Substitutions in a minibinder against a phage structural protein

The target is a phage structural protein from Bacillaceae, or possibly one domain of it.

Target sequence: MGVRVYDLADVISRIDGNVITGYADGTAIEVQKLEDNFTSKATADGGTVVSENNDNRGLITLTLDQTSPSIAVLNRLANSKRMYPARVIDTSSRKQKAGGSKARVRKPADASWGRESGDQTFEIEVFDFKME

Starting binder sequence: SYNDFSKAELRVMIAETEAKIDKLKVQMKKLMADPDPQKHNKKMDRIHNRAWDLQTELSKMRKALAQ

The two are predicted to dock like this:
Amino acid sequence: MGVRVYDLADVISRIDGNVITGYADGTAIEVQKLEDNFTSKATADGGTVVSENNDNRGLITLTLDQTSPSIAVLNRLANSKRMYPARVIDTSSRKQKAGGSKARVRKPADASWGRESGDQTFEIEVFDFKME
Amino acid sequence: SYNDFSKAELRVMIAETEAKIDKLKVQMKKLMADPDPQKHNKKMDRIHNRAWDLQTELSKMRKALAQ
């Protein structure tokens, strides 16, 4: 069983023209389509029915270290009522990209009125999501 | 259209485009290693945008090569 090693510095997110820095350790950038491309159901006669799903929304999830200067940027964007581009590039040998031109940060980071919380997670919903 | 190029031409174009992206990656890593990388945001934005455009063209070239 082989081991694949990824250099997380090769995956770079840009939200509304702001390159995001200060990621937490571990899985700091996740990208996913929100809905399956289709659904399927087995029929009583042994066949299959396939239904296409045209919902092209995606999600970019960023987990930042609590000291990241990008937290303030994303909090400000979360309070905005406009849409903006959200784009991720993978500059490794794969050279892949994901995102879209119309996105919004879903909510600001949680606040703690006592001791500081740890890592801060932001969800950016992308309404014209593509992954290629 | 990349479909108008031979497979040999596409392979060269892909390699050249990958090399350009790798150079942009090196520049970006240097900026992100700064203790205060946000002071470089305009330059990082431009590099990211350029790399995004190159990776879009690369995807088209790879698609044409696979046909």
């Amino acid at each position: 069983m082989g081991v694949r090693v990824y250099d997380l510095a090769d995956v770079i997110s840009r939200i509304d023209g702001n390159v995001i820095t200060g990621y937490a350790d571990g899985t700091a950038i996740e990208v996913q389509k929100l809905e399956d491309n289709f659904t399927s159901k087995a029929t009583a006669d042994g066949g299959t029915v396939v239904s296409e799903n045209n919902d092209n929304r995606g999600l970019i999830t960023l987990t930042l270290d609590q000291t990241s200067p990008s937290i303030a940027v994303l909090n400000r964007l979360a309070n905005s009522k406009r849409m903006y581009p959200a784009r991720v590039i993978d500059t490794s040998s794969r050279k892949q990209k994901a995102g879209g031109s119309k996105a919004r940060v879903r909510k600001p980071a949680d606040a703690s009125w006592g001791r500081e919380s740890g890592d801060q997670t932001f969800e950016i919903e992308v309404f014209d999501f593509k992954m290629e | 259209s990349y479909n108008d190029f031979s497979k040999a031409e596409l392979r060269v174009m892909i390699a050249e485009t990958e090399a350009k992206i790798d150079k942009l990656k090196v520049q970006m890593k240097k900026l992100m290693a700064d203790p205060d990388p946000q002071k470089h945001n305009k330059k990082m934005d431009r590099i990211h945008n350029r790399a995004w455009d190159l990776q879009t063209e690369l995807s088209k070239m790879r698609k044409a090569l696979a046909q």

Nothing here was measured in a binding experiment; every structure and outcome is a computed prediction.

Step 1. We begin with the starting binder as our template and make two substitutions, M to F at position 32 in the first helix and M to F at position 44 in the second. M32 rests against the target's I12, and M44 against its V19. The pair is predicted to be harmful. F32 shifts to the target's V19 and T21, while F44 touches I12 and V19. Two rigid rings may crowd a patch that flexible methionines fit, though we cannot blame either alone. We keep the template.

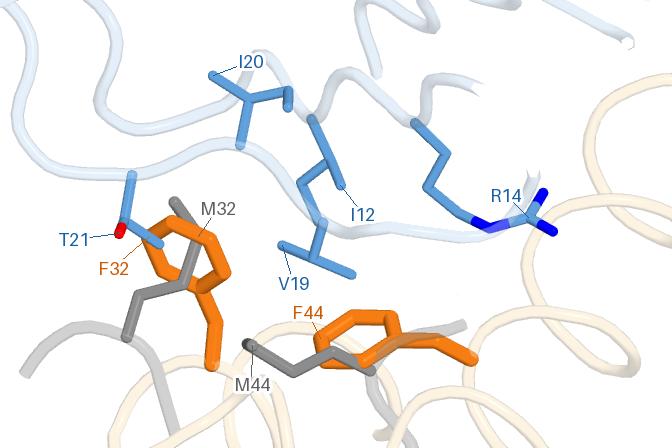
M to F at positions 32 and 44, near target I12, V19 and T21, with old side chains in gray, new ones in orange and target residues in blue. In every panel, a dashed line is a polar contact in that particular model; the description keeps to bonds found in a majority of the models.

Step 2. Next come K to E at position 25 and N to F at position 49. K25 forms a salt bridge with the target's D10 and leans on T91, while N49 hydrogen-bonds to the target's R14. This variant ranks far worse, and the calculation cannot place it reliably on the target. Glutamate would face a like charge at D10, and phenylalanine cannot keep the hydrogen bond, so either could be responsible. Both are dropped.

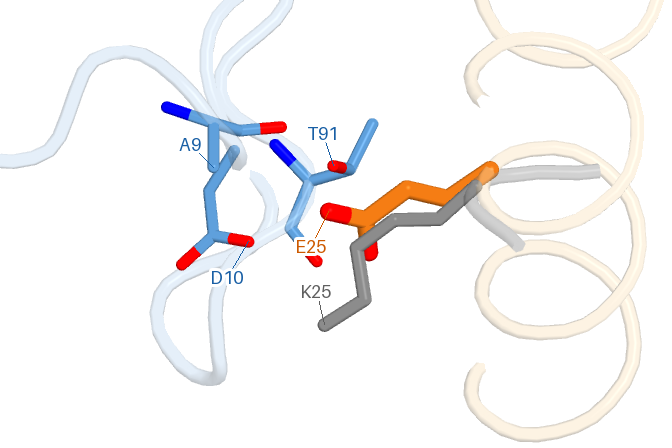
K to E at position 25, with target A9, D10 and T91.

Step 3. In the first helix we change E to V at position 18, where the glutamate lies against the target's K95. The substitution is predicted to be harmless, with no gain either. The shorter valine only grazes K95, which suggests that this contact contributes little. The template stays.

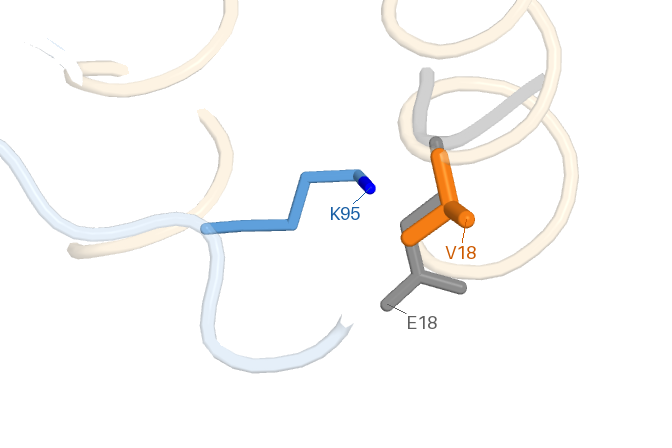
E to V at position 18, beside target K95.

Step 4. Near the end of the second helix, we try R to Q at position 62. The arginine donates a hydrogen bond to the backbone of the target's R94. The result is expected to be a weaker binder. Q62 makes no lasting contact with the target, probably because it lacks the reach to get to that loop. We keep arginine.

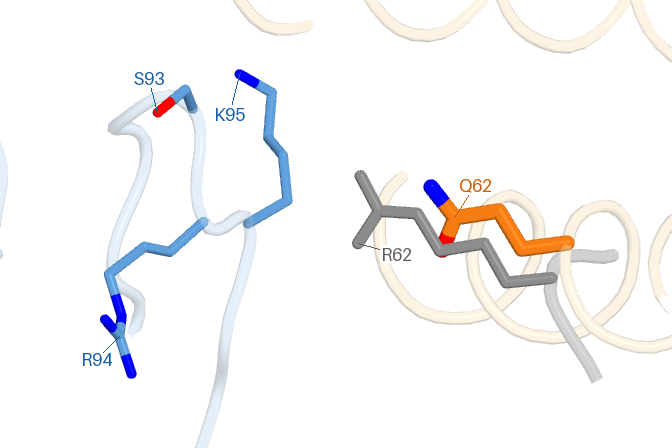
R to Q at position 62, with target S93, R94 and K95.

Step 5. Now we take H to F at position 48 and S to M at position 59, both in the second helix. H48 sits among the target's I12, R14, R87 and I89 and hydrogen-bonds to the backbone of I12; S59 just brushes the target's E132. The calculation favors the pair. F48 gives up the hydrogen bond but keeps those neighbors and adds S13, while M59 settles against E132. A nonpolar ring plausibly suits the isoleucines and the hydrocarbon stems of the arginines, although the credit cannot be divided between the substitutions. This becomes the template.

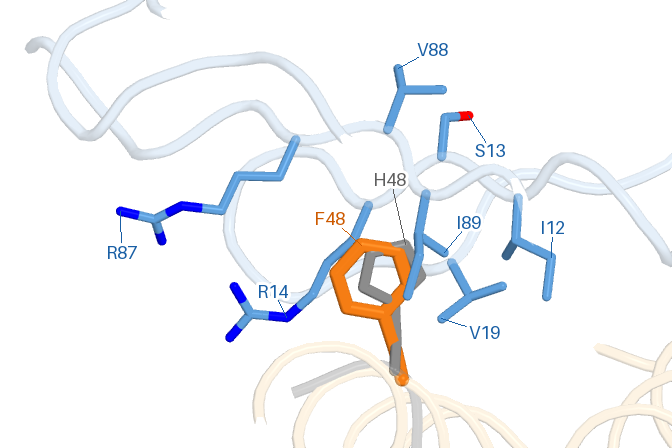
H to F at position 48, among target I12, S13, R14, R87 and I89.

Step 6. We follow with F to L at position 48, replacing the ring that touches the target's I12, S13, R14, R87 and I89. This is predicted to be very harmful, and no dependable binding arrangement emerges. Leucine is hydrophobic too, so that property alone seems insufficient. The site probably needs the breadth of a flat ring. F48 stays.

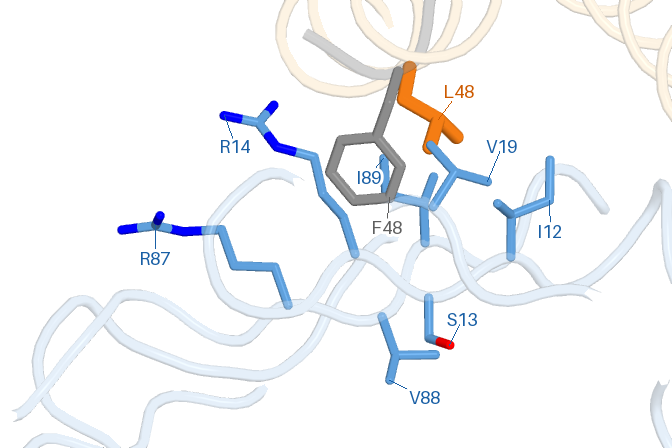
F to L at position 48, with target I12, R14, R87 and I89.

Step 7. Here we combine F to M at position 48 with Q to R at position 55. F48 occupies the site just described. Q55 touches the target's I89 and K95 and hydrogen-bonds to the backbone of D90, K95 and Q96. The calculation strongly disfavors the combination and again leaves the binder's placement uncertain. Losing the ring may be enough, as with leucine, but R55 would also bring positive charge near the target's lysines. Neither is kept.

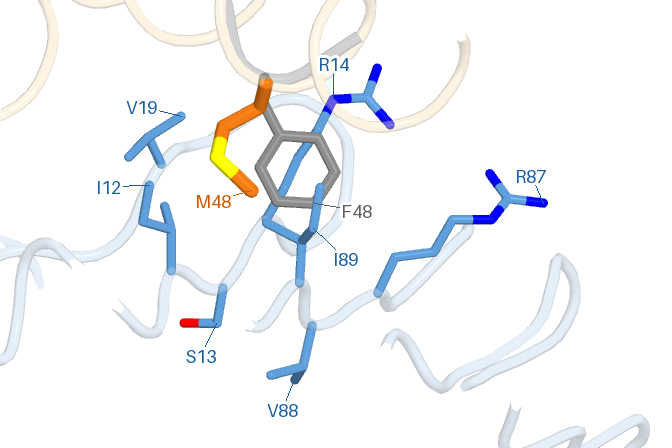
F to M at position 48, laid onto the template's pose, with target I12, R14, R87 and I89.

Step 8. At the start of the second helix, we make P to E at position 37. The proline nestles against the target's T21 and P69. The variant ranks worse. E37 finds no consistent partner on the target, and the binder's M28 loses touch with the target's V19. Proline probably offers a compact nonpolar surface and may also help set the start of the helix, so we retain it.

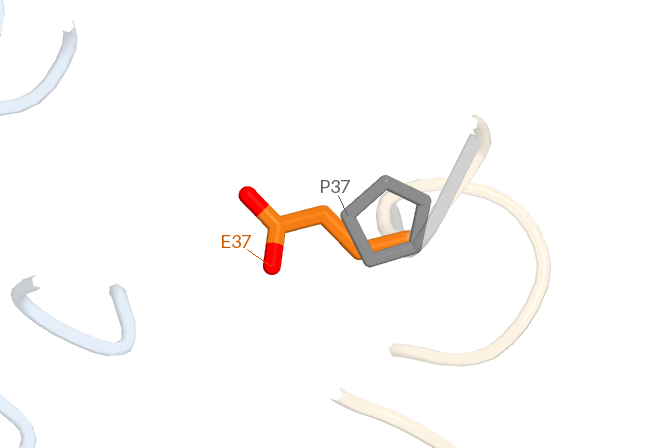
P to E at position 37, with the old binder laid onto the new pose and no target residue close enough to draw.

Step 9. One residue along, we try Q to E at position 38. In the template, this glutamine touches the target's P69 and hydrogen-bonds to its backbone. We get what is expected to be a weaker binder. E38 only skims the target's P69 and V73. The two side chains have almost the same shape, but glutamate cannot donate a hydrogen bond to a backbone carbonyl, which is the likely problem. Q38 remains.

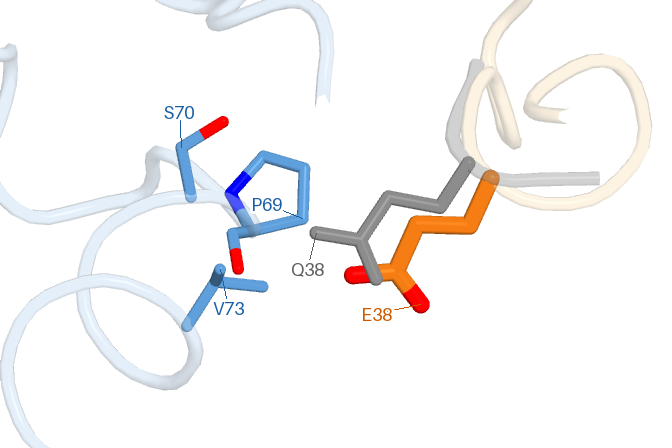
Q to E at position 38, with target P69, S70 and V73.

Step 10. Next is D to N at position 45, in the second helix, where the aspartate forms a salt bridge with the target's R14. The substitution is predicted to be helpful. N45 hydrogen-bonds to R14 and also meets the target's G17, bonding to its backbone. A neutral polar group may be easier to bury beside this loop than a charged one, while still engaging the arginine. We carry N45 into the template.

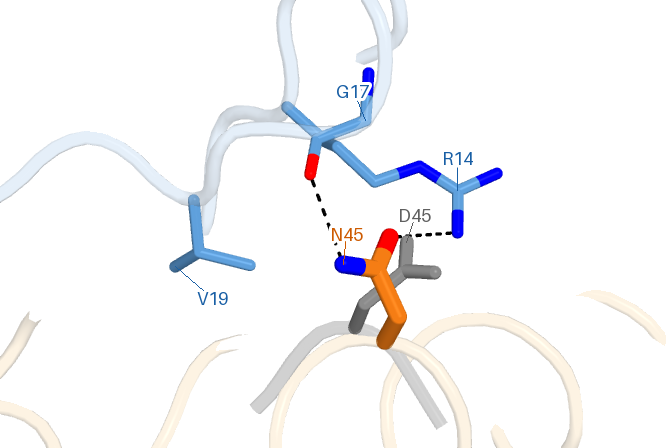
D to N at position 45, with target R14, G17 and V19.

Step 11. We pair K to S at position 29 with P to D at position 37. K29 has only a glancing contact with the target's A9, while P37 lies against the target's T21 and P69. This variant ranks far worse. S29 remains marginal at A9, D37 holds no stable contact, and the binder's W52 loses the target's I89. An acid again replaces the proline, echoing step 8, but the serine may share the blame. The template is unchanged.

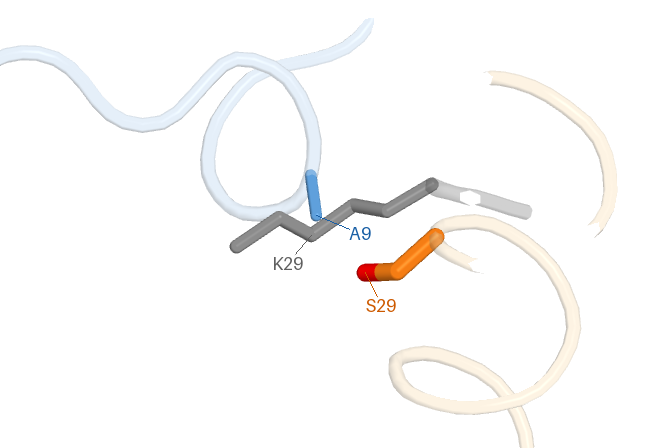
K to S at position 29, beside target A9.

Step 12. Now we make I to A at position 21 and M to L at position 59. I21 touches the target's K95, and M59 its E132. The calculation is essentially indifferent. A21 and L59 keep the same partners, so neither contact appears to demand an exact shape. With nothing gained, we stay with the template.

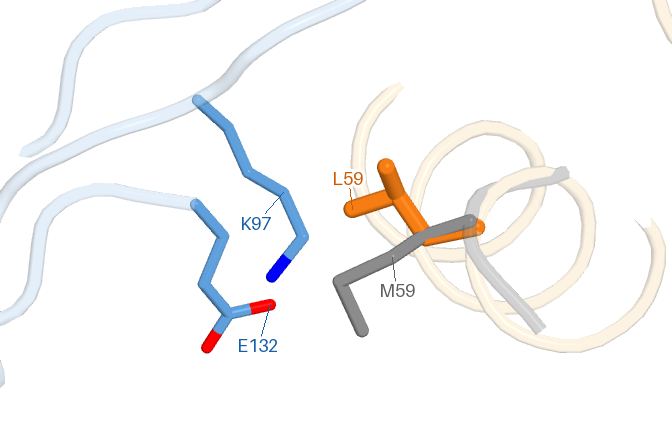
M to L at position 59, with target K97 and E132.

Step 13. We reverse a charge with E to R at position 18, where the glutamate now hardly reaches the target's K95. The variant ranks about the same. R18 hydrogen-bonds to the backbone of the target's S93 and touches both S93 and K95. The new bond may be offset by putting a positive charge close to the lysine, or this position may simply matter little. We leave E18 in place.

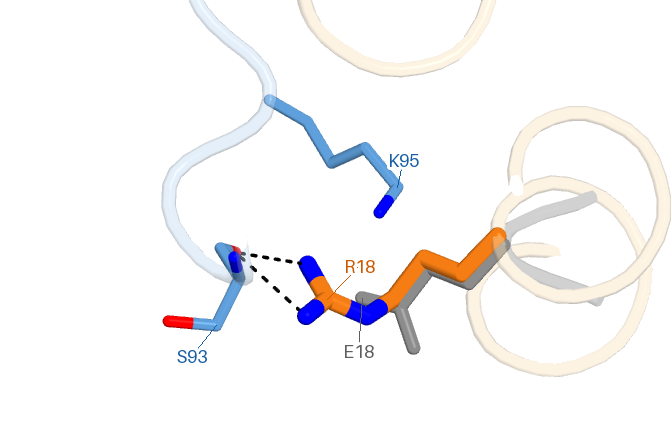
E to R at position 18, with target S93 and K95.

Step 14. Back in the second helix, we try Q to F at position 55. The glutamine contacts the target's I89 and K95 and makes hydrogen bonds to the backbone of D90, K95 and Q96. This design is expected to be a stronger binder. F55 forfeits those bonds and spreads across the target's I89, D90, T91, K95, Q96 and K97. Nonpolar contact with the isoleucine and the lysine stems seems to be worth more than the polar bonds it replaces. F55 joins the template.

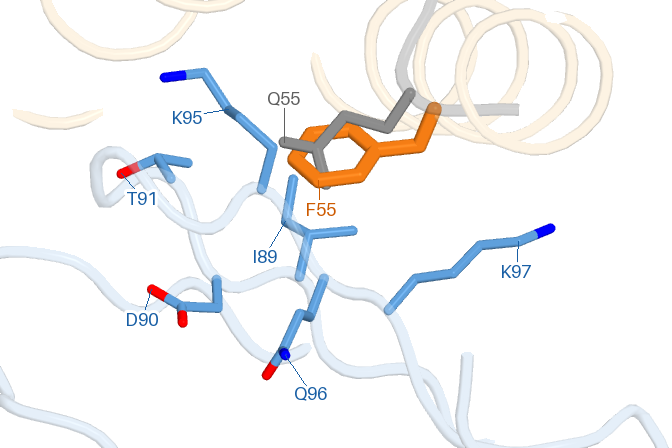
Q to F at position 55, among target I89, D90, T91, K95, Q96 and K97.

Step 15. On this template, where E18 once more rests against the target's K95, we repeat E to R at position 18. It is predicted to be harmless, and no more than that. Arginine again bonds to the backbone of the target's S93 and sits near the like charge of K95. An added contact need not improve a design, and we keep E18.

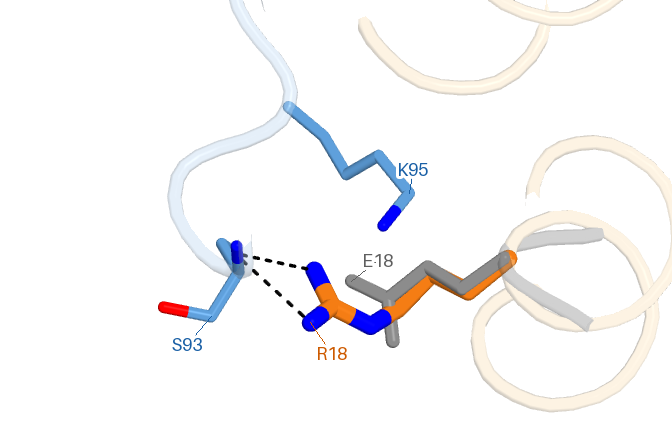
E to R at position 18, next to target S93 and K95.

Step 16. We turn to F to R at position 48, where the ring lies among the target's I12, R14, R87 and I89. The calculation disfavors this substitution, and the binder docks differently. R48 now touches the target's I12, V19 and Y23 and hydrogen-bonds to T21. A positive side chain is presumably unwelcome near R14 and R87, and like leucine and methionine it lacks the aromatic ring. We keep F48.

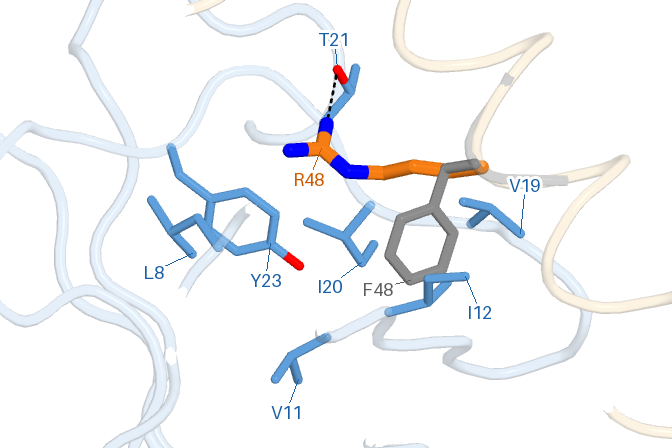
F to R at position 48, with the old binder laid onto the new pose and target I12, V19, T21 and Y23.

Step 17. Next we shorten a side chain with N to S at position 45. The asparagine hydrogen-bonds to the target's R14 and to the backbone of G17. Predicted binding is about as strong as before. S45 keeps the bond to R14 but loses G17, so the G17 contact looks dispensable. What serine and asparagine share is an uncharged group that can bond to the arginine. The template retains N45.

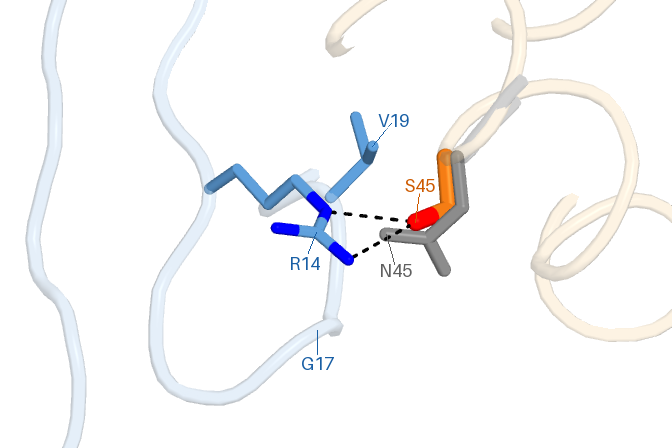
N to S at position 45, with target R14, G17 and V19.

Step 18. We make F to P at position 55, where the ring covers the target's I89, D90, T91 and K95 through K97. The variant ranks level with the template. P55 touches only the stretch from K95 to K97, while the binder's W52 gains a backbone hydrogen bond to the target's K97. Proline usually disrupts a helix, and the contacts do not fully explain why it is tolerated. The gain in step 14 may owe more to nonpolar character than to an aromatic ring. F55 stays.

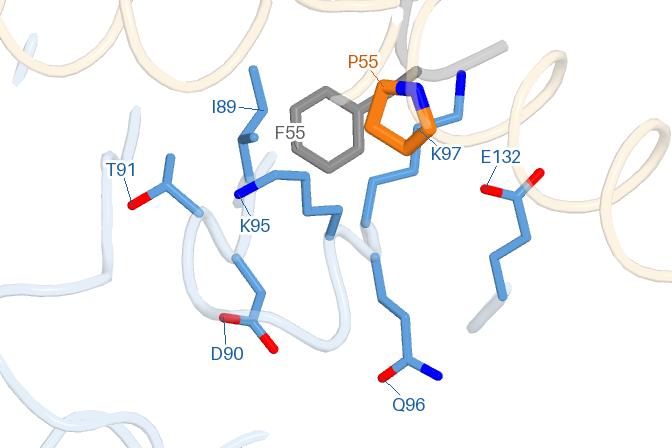
F to P at position 55, with target I89, K95, Q96 and K97.

The best design is therefore the template from step 14, carrying D to N at position 45, H to F at 48, Q to F at 55 and S to M at 59. It ranks far better than the starting binder, and its interface is predicted with confidence.

Final binder sequence: SYNDFSKAELRVMIAETEAKIDKLKVQMKKLMADPDPQKHNKKMNRIFNRAWDLFTELMKMRKALAQ

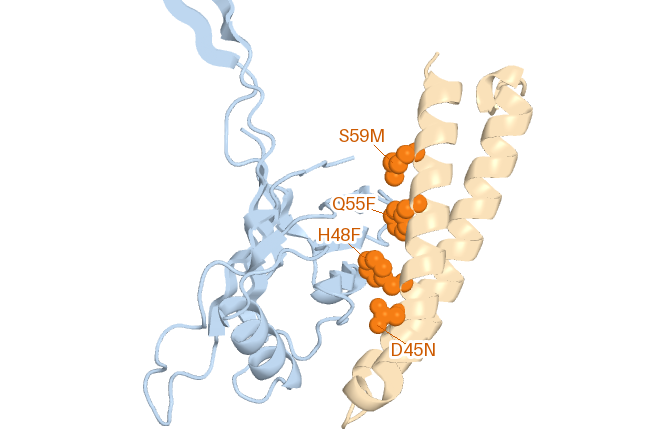
The whole final complex, with the target in pale blue, the binder in pale orange and the side chains that differ from the start as orange spheres.

So what does this target want? The predictions favor a binder whose second helix lays nonpolar side chains across the target's strands. Binder position 48 appears the most demanding: it wants a flat ring among the target's I12, R14, R87 and I89, and leucine or arginine there is disfavored, as is methionine in the one combination tried. Position 55 does well with a nonpolar residue against the target's K95 through K97, whether phenylalanine or proline. Between them, the binder's W52 covers the target's R87, I89 and K97, though its importance is untested.

Around that core, the predictions favor a small, neutral hydrogen-bonding residue at binder position 45 for the target's R14, proline at 37 and a donor such as glutamine at 38 near the target's P69, and arginine at 62 to reach the backbone of the target's R94. Binder position 18 is permissive, and alanine at 21 with leucine at 59 is tolerated. The calculations argue against acids at binder positions 37, 38 and 45, against phenylalanines at both 32 and 44, and against giving up K25 and N49 together, the partners of the target's D10 and R14.